Editing a nanobody against a YlxR family protein

The starting design is a nanobody of 126 residues, modelled against a YlxR family protein from Actinomycetota. Its CDR2 and nearby framework lie along a target helix, while CDR3 reaches a strand, a loop and the end of the target chain. All structures and outcomes here are computed, and none is measured.

Target, possibly one domain of the protein: MGPERTCIGCRRRTPQAELARISWSDPDGGGQGGLVVGRGGVGRGAWLHPDVGCAEALRPGALARALRRPLTDGQVAALLTAWPPR

Starting design: QVQLVESGGGPVEAGGSLRLSCAASGRTIDDLLIAWFRQAPGKEREFLSVLNWRRDKPSIADSVKGRFTMSRDPAKITVYLQMNGLKPEDTAVYYCAAGVLQLWGFILGPDFYNDWGQGTQVTVSS

Modelled complex:
């Protein structure tokens, strides 16, 4: 019944409750933005199954396009290394 | 709480190499991210690398890619930072840190990590 999103890894439409949300956010008082996981961010988000298979299926540049924001290879690699969230 | 102990720092000449170690104890670490950070005098802590203990593949920050690599030894419950081609600007205290990826977090920032070692000094002379 809840909304559906497309997983950016496997590209299947999926109930939002089954996906993790990735967004761009600025840290409080620190001044630098970064990738965050969770539903608390404002703005554009990307949705990915919280499993290794979908992280490994992510195409080059897919996260940057989904967020409409340039990302460094290191930012994407660190997030995918940490995947999945608990 | 996981306890982390760094070792392997010291003086080194420019162009040289060091391998830092971070031994973990006090709990199981299968669900942990283990990261290396450094802090140069007068600067904020800088993310260098992270390893998800469950997975076999670490990632390295763009600023040190090609010179630094991260690895682990599961038998010793230890992660390593191999540093090659060292430069005077690599002079810093190097820290090992542990945390878990939760549904909210900025993984490249130090506030994401809950447990820290005491640090090991690396000093690169020209």
């Amino acid at each position: 019944m809840g909304p559906e999103r497309t997983c950016i890894g496997c590209r299947r439409r999926t109930p939002q409750a089954e996906l993790a949300r990735i967004s761009w956010s600025d840290p409080d008082g620190g001044g630098q933005g970064g990738l965050v996981v969770g539903r608390g961010g404002v703005g554009r988000g990307a949705w990915l199954h919280p499993d290794v298979g979908c992280a490994e299926a992510l195409r080059p540049g897919a996260l940057a396009r989904a967020l409409r924001r340039p990302l460094t290879d290191g930012q994407v690699a660190a997030l995918l290394t940490a995947w999945p969230p608990r | 709480q996981v306890q982390l102990v760094e070792s392997g720092g010291g003086p080194v000449e420019a162009g040289g190499s060091l391998r830092l170690s971070c031994a973990a104890s006090g709990r199981t670490i299968d669900d942990l991210l283990i990261a290396w950070f450094r802090q140069a005098p007068g600067k904020e802590r800088e993310f260098l690398s992270v390893l998800n203990w469950r997975r076999d593949k670490p990632s390295i920050a763009d600023s040190v890619k090609g010179r630094f690599t991260m690895s682990r030894d599961p038998a010793k419950i230890t992660v390593y930072l191999q540093m090659n081609g060292l430069k005077p600007e690599d002079t810093a205290v190097y820290y090992c840190a542990a945390g878990v990826l939760q549904l909210w977090g900025f993984i490249l920032g130090p506030d994401f990590y809950n447990d820290w070692g005491q640090g090991t000094q690396v000093t690169v002379s020209s």

Numbering is sequential along each chain, with no antibody scheme. The nanobody's Leu33, Phe47, Val50, Asn52, Ser59 and Leu108 meet the target helix spanning Asp73 to Ala82. Its Arg55 hydrogen-bonds to target backbone, Asp62 to the target's Thr72 and Gly74, and Leu101 lies against the target's Ala82, Trp83 and Pro85.

Each round edits the reference, the best nanobody so far, initially the starting design. Edits carry forward only when the variant scores above it.

Round 1. What does Gly105Ser in CDR3 do?

Result: It is predicted to be tolerated, with no real gain. Both glycine and serine only graze the target strand from Leu35 to Val37, so a small side chain seems to fit. The nanobody's Leu101 gains contact with the target's Val37, but the reference stays.

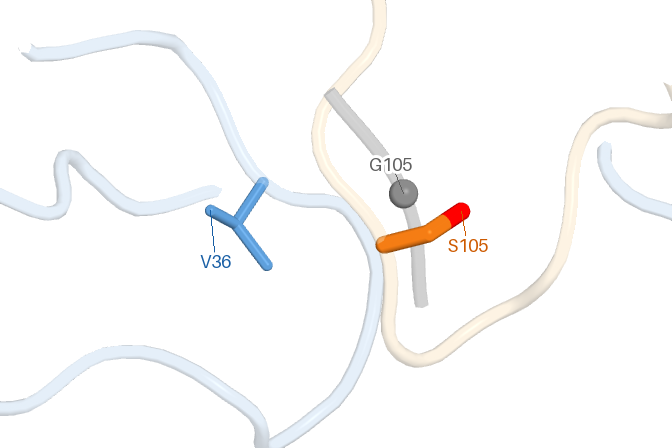
Gly105Ser beside the target's Val36, with the old side chain in gray, the new one in orange and target residues in blue. Throughout, dashed lines are the polar contacts of just the one model drawn; some don't hold up in repeat predictions, and the text doesn't count them.

Round 2. How do Val50Ala and Lys57Thr in CDR2 fare with Val100Leu and Phe106Trp in CDR3?

Result: Predicted affinity is far lower, and no reliable pose emerges. Val50 rests on the target's Ala78 and Thr81 in the reference, and Phe106 on its Gly33 and Gly34; the other edited residues make only faint contact. Alanine may leave a gap or tryptophan may crowd the strand, but no edit can be singled out.

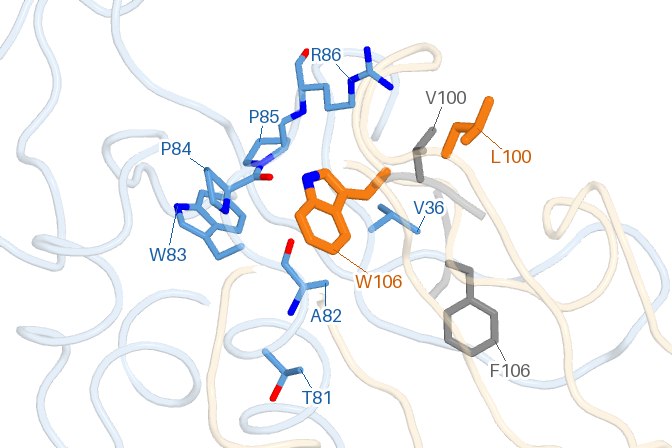
Phe106Trp and Val100Leu, laid onto the reference pose, near the target's Val36 and Thr81 to Arg86.

Round 3. What follows from combining Leu33Phe, Ser59Met, Leu101Met and Leu103Phe?

Result: The variant scores far below the reference and cannot be placed with confidence. All the replaced residues touch the target: Leu33 at Ala82, Ser59 at Ala77 and Thr81, Leu101 around Trp83, and Leu103 at Gly38 and Pro85. Added bulk may overfill this surface, though the responsible edit is unknown.

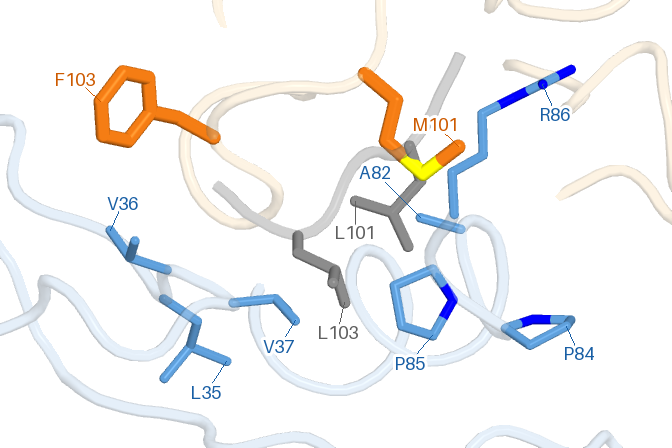
Leu101Met and Leu103Phe with the target's Leu35 to Val37, Ala82 and Pro84 to Arg86.

Round 4. What about Ser59Gln alone, in CDR2?

Result: Computed binding goes down sharply. Serine sits against the target's Ala77 and hydrogen-bonds to its Thr81, whereas the glutamine variant has no dependable pose. Glutamine can also form hydrogen bonds, so its length is the likelier problem this close to the helix.

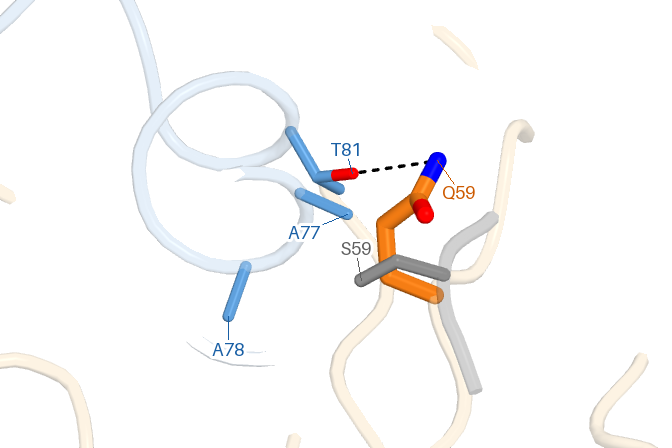
Ser59Gln by the target's Ala77, Ala78 and Thr81.

Round 5. How does Ser59Asp compare with the reference?

Result: It is predicted to bind worse, again with an uncertain pose. Aspartate is shorter than glutamine but still larger than serine. It would also press a negative charge against the target's Ala77 and Thr81, probably shedding water with no countercharge to compensate.

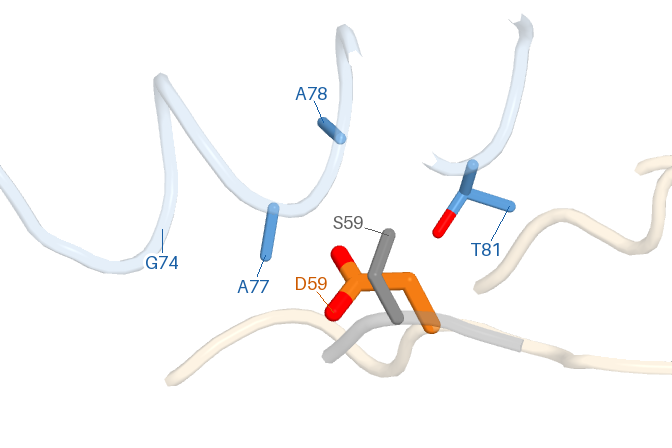
Ser59Asp with the target's Gly74, Ala77, Ala78 and Thr81.

Round 6. What is the effect of Arg55Ile in CDR2?

Result: Predicted affinity is lower, and the model settles on no firm pose. Arginine lies against the target's Val52 and hydrogen-bonds to the backbone of its Leu80 and Trp83. Isoleucine is hydrophobic enough for the valine, but its side chain cannot donate hydrogen bonds, which probably explains the loss.

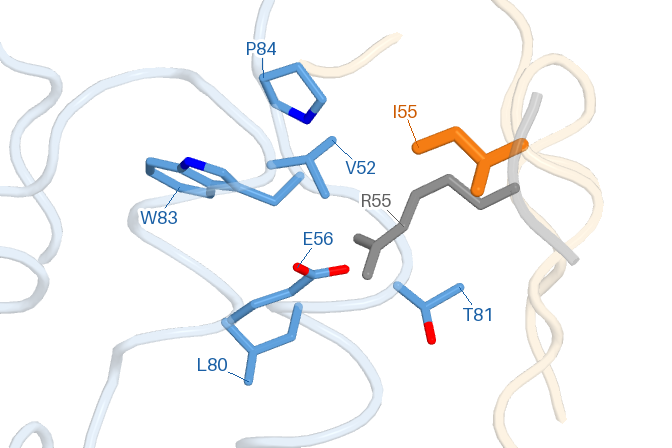
Arg55Ile among the target's Val52, Glu56, Leu80 and Trp83.

Round 7. How does the design respond to Leu108Glu in CDR3?

Result: Computed binding is about unchanged, so the reference stands. Leucine contacts the target's Gln75 and Ala78, while glutamate keeps only Ala78, perhaps using its carbon stem and leaving the charge in water. The nanobody's Ser59 also loses its hydrogen bond to the target's Thr81, suggesting that serine's size matters more than that bond.

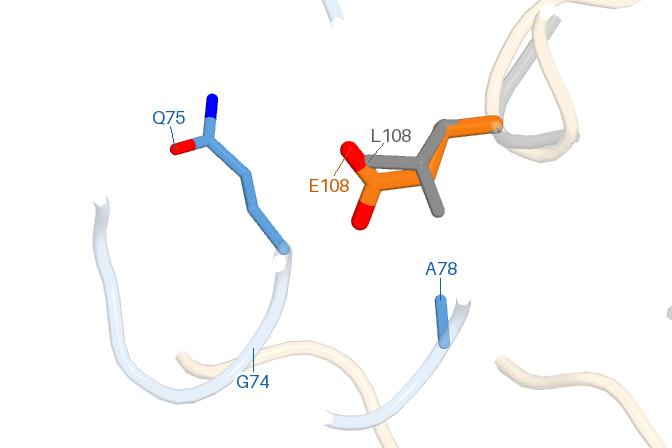
Leu108Glu next to the target's Gly74, Gln75 and Ala78.

Round 8. What happens when Asp31Tyr in CDR1 accompanies Arg55Pro?

Result: The pair is predicted to be severely damaging and yields no trustworthy pose. Proline cannot supply arginine's hydrogen bonds and may distort CDR2. Asp31 only brushes the target's Arg86, but tyrosine removes a complementary charge there. Round 6 makes position 55 a suspect without clearing position 31.

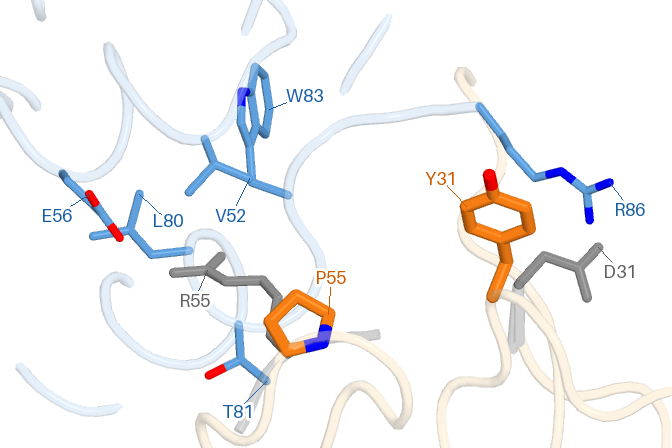
Arg55Pro and Asp31Tyr with the target's Val52, Leu80, Trp83 and Arg86.

Round 9. Where does Val100Glu in CDR3 leave the design?

Result: It scores far below the reference, with the pose unresolved. Valine makes only marginal contact with the target's Arg86, so lost contacts do not explain the drop. Although glutamate could in principle pair with arginine, this position may need a compact hydrophobic residue to support the loop.

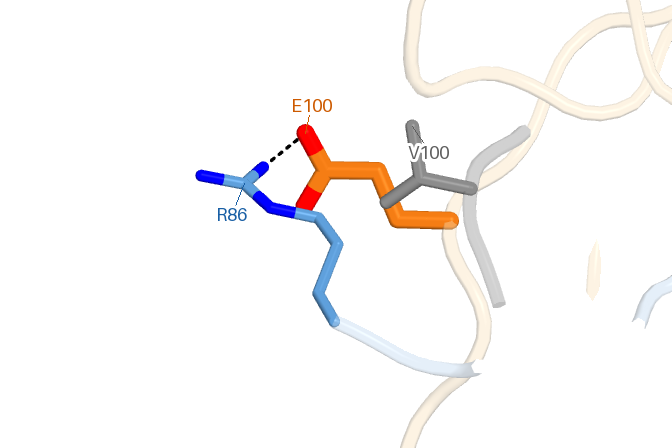
Val100Glu near the target's Arg86.

Round 10. What does Ile107Arg in CDR3 do?

Result: Computed binding goes down, and no convincing pose remains. Isoleucine lightly touches the target's Leu35, Ala78 and Ala82. That patch is nonpolar, so a long, charged arginine probably finds neither room nor a partner.

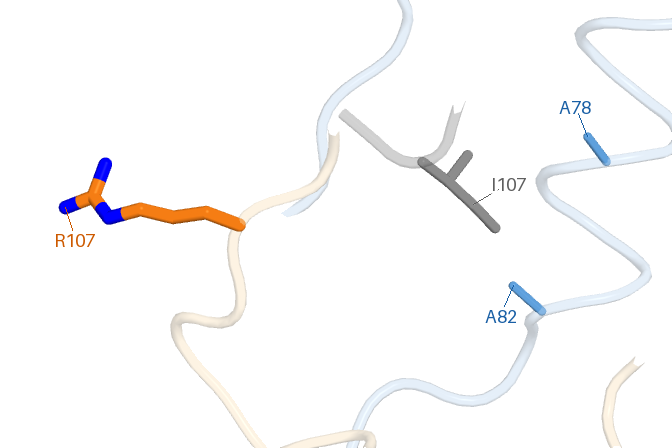
Ile107Arg, laid onto the reference pose, by the target's Ala78 and Ala82.

Round 11. How does Phe106Ile in CDR3 fare?

Result: The edit is predicted to be tolerated but is not kept. Phenylalanine covers the target's Gly33 and Gly34, whereas isoleucine just skims its Leu35 and Val36. Elsewhere, Leu101 gains the target's Val37 and Ser59 loses its hydrogen bond to the target's Thr81. The aromatic ring appears dispensable.

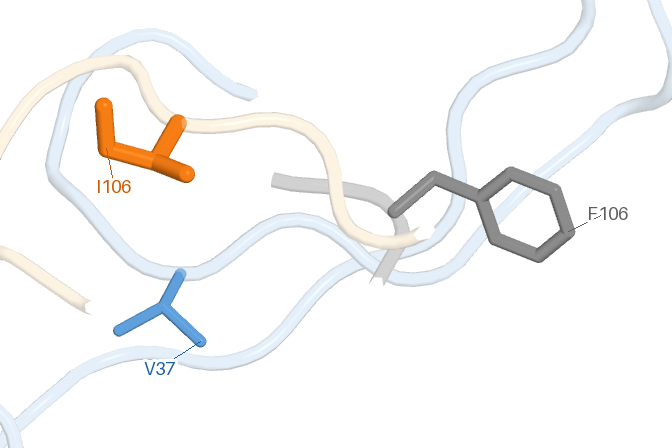
Phe106Ile near the target's Val37, with the old binder laid onto the new pose.

Round 12. What comes of Leu108Val?

Result: The variant is predicted to bind worse and lacks a well-defined pose. Leucine's contacts are with the target's Gln75 and Ala78. Since glutamate is tolerated here, reach may matter more than hydrophobicity: valine is shorter and branches right beside the backbone.

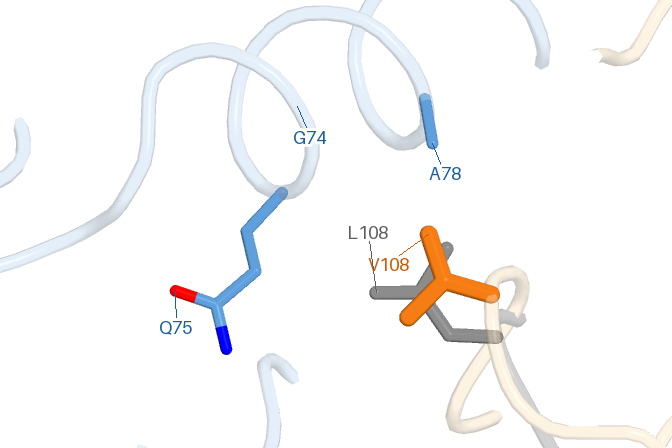
Leu108Val facing the target's Gly74, Gln75 and Ala78.

Round 13. What do Pro58Ser in CDR2 and Leu101Met in CDR3 do together?

Result: Predicted affinity is far higher, and both edits enter the new reference. Methionine keeps leucine's contacts with the target's Ala82, Trp83 and Pro85 and the backbone hydrogen bond to its Arg86, and adds Val37. Position 58 stays at the fringe of the target's Thr81, but Arg55 gains a hydrogen bond to that residue's backbone.

Flexible methionine may fit the hydrophobic patch better, or removing proline may let CDR2 settle; the credit cannot be divided. Contact with Val37 alone seems insufficient, since leucine makes it in rounds 1 and 11 without benefit.

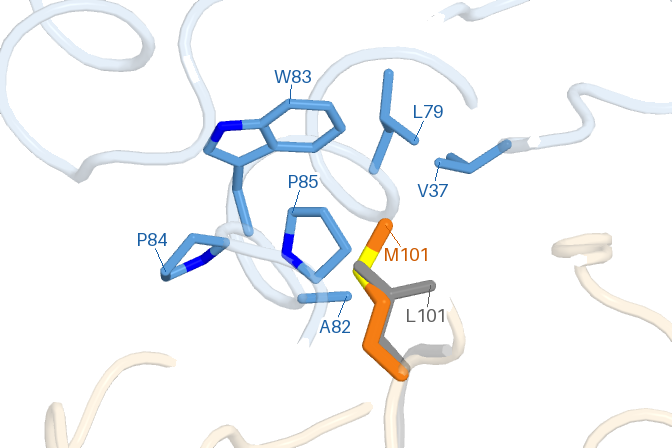
Leu101Met among the target's Val37, Leu79, Ala82, Trp83 and Pro85.

Round 14. How do Ser59Asn, Leu103Tyr, Trp104Leu and Ile107Thr perform as a set?

Result: Computed binding falls steeply. Asn59 lies against the target's Ala77, Ala78 and Thr81 without serine's hydrogen bond, and the nanobody's Asp62 loses its bonds to the target's Thr72 and Gly74. Tyr103 keeps the target's Gly38 and Pro85 but loses Arg86, while positions 104 and 107 remain in light contact. A larger residue at 59 may lift the framework off the helix, though the other edits could contribute.

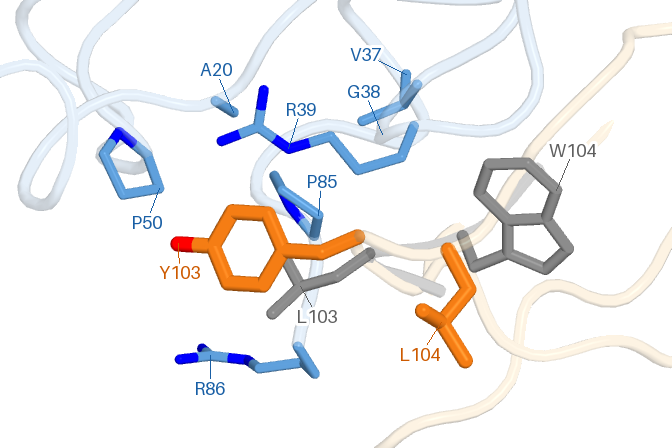
Leu103Tyr and Trp104Leu with the target's Val37 to Arg39, Pro85 and Arg86.

Round 15. What is the effect of Gln102Thr in CDR3?

Result: Predicted affinity is essentially the same, and glutamine stays. Both side chains graze the target's Val37 and Pro85, and threonine also brushes its Arg86. This position seems peripheral enough to accept either polar residue.

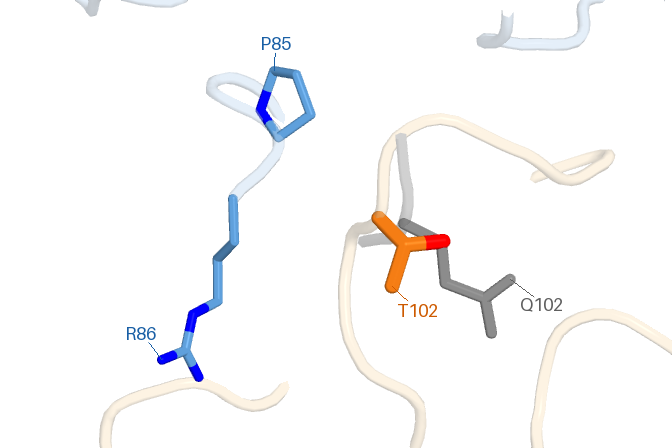
Gln102Thr beside the target's Pro85 and Arg86.

Round 16. What happens with Arg55Gly?

Result: This edit is predicted to be highly damaging. Arginine contacts the target's Val52 and hydrogen-bonds to the backbone of Leu80, Thr81 and Trp83, while glycine holds no lasting contact. Together with the isoleucine result, this suggests an anchor that needs both reach and hydrogen-bond donors.

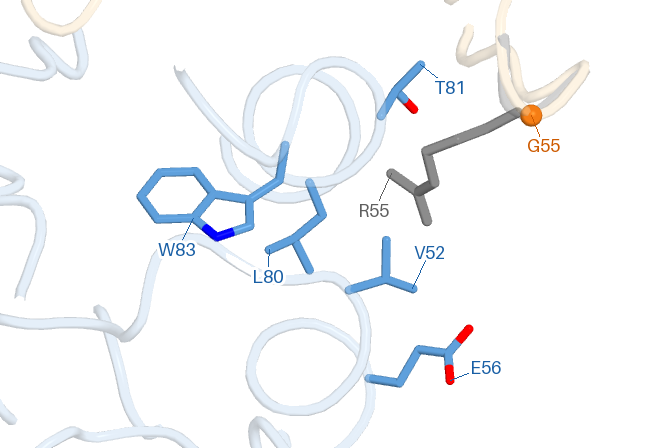
Arg55Gly with the target's Val52, Glu56, Leu80, Thr81 and Trp83.

Round 17. What follows from Leu103Gly, Phe106Asn, Ile107Val and Leu108Met, all in CDR3?

Result: The combination is predicted to bind better and becomes the reference. Val107 now rests on the target's Ala82, where isoleucine only skimmed Leu35, and Met108 keeps the target's Gln75 and Ala78. Asn106, like the phenylalanine before it, only lightly touches the strand. Gly103 gives up leucine's contacts with the target's Pro85 and Arg86 and its backbone bond to Gly38. A less bulky loop may seat more closely, but no single edit can claim the gain.

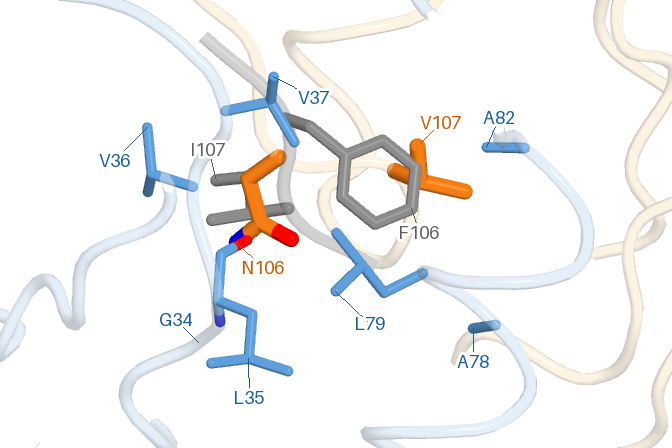
Phe106Asn and Ile107Val with the target's Gly34 to Val37, Ala78 and Ala82.

Round 18. What does Gly105Ser do in this reference?

Result: It is predicted to be advantageous and is kept. Glycine and serine both make a backbone hydrogen bond to the target's Val37. The gains lie elsewhere, as Lys57, Met101 and Trp104 pick up the target's Thr81, Trp83 and Arg39, respectively. Serine may steady the remodelled loop. The same edit is neutral in round 1, so its value appears to depend on its surroundings.

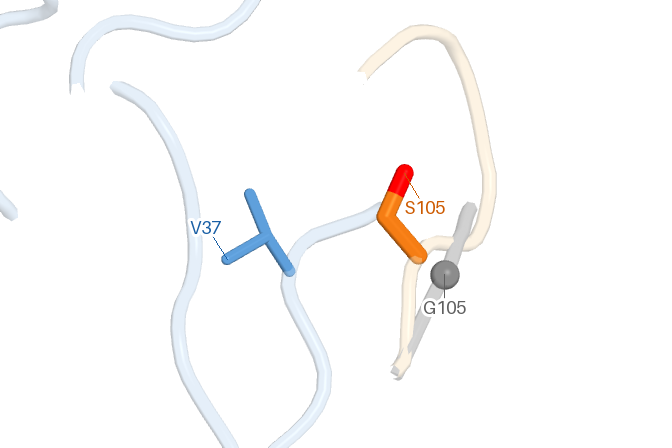
Gly105Ser alongside the target's Val37.

The best design overall carries Pro58Ser, Leu101Met, Leu103Gly, Gly105Ser, Phe106Asn, Ile107Val and Leu108Met. Its predicted affinity is far higher than the starting design's, and its interface is modelled with confidence.

Final design: QVQLVESGGGPVEAGGSLRLSCAASGRTIDDLLIAWFRQAPGKEREFLSVLNWRRDKSSIADSVKGRFTMSRDPAKITVYLQMNGLKPEDTAVYYCAAGVMQGWSNVMGPDFYNDWGQGTQVTVSS

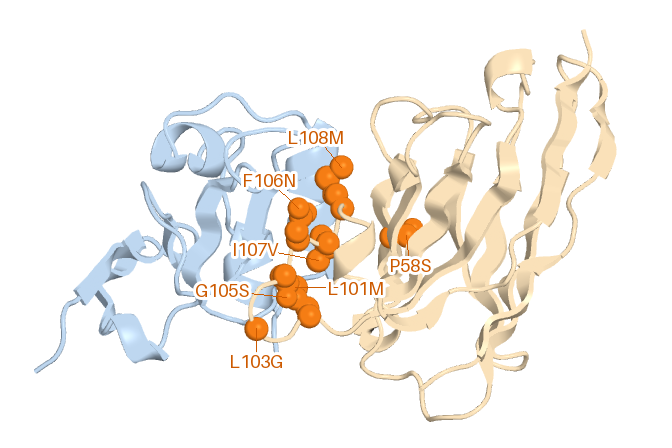
The whole final complex, with the target in pale blue, the binder in pale orange and side chains that differ from the start as orange spheres.

Along the target helix, the predictions favor a close, largely nonpolar fit. The binder's Leu33, Phe47, Val50, Val107 and Met108 cover the target's Ala78 and Ala82, with a compact hydrophobic residue at 107 and a longer side chain at 108. Polar residues border this patch: a small, neutral Ser59, Asp62 at the start of the helix, and Asn52 and Arg55 bonding to backbone at its end.

At the target's strand and tail, the predictions favor a flexible hydrophobic residue such as Met101 between Val37, Ala82, Trp83 and Pro85, with backbone hydrogen bonds from binder positions 101 and 105. The binder's Trp104 covers the target loop around Gly38, Val100 rests on the target's Arg86, and Asp31 forms a salt bridge with that arginine. Positions 102 and 106 appear more forgiving.

The changes to avoid, on these predictions, are replacing Arg55, enlarging Ser59, putting glutamate at 100 or arginine at 107, and shortening position 108 to valine.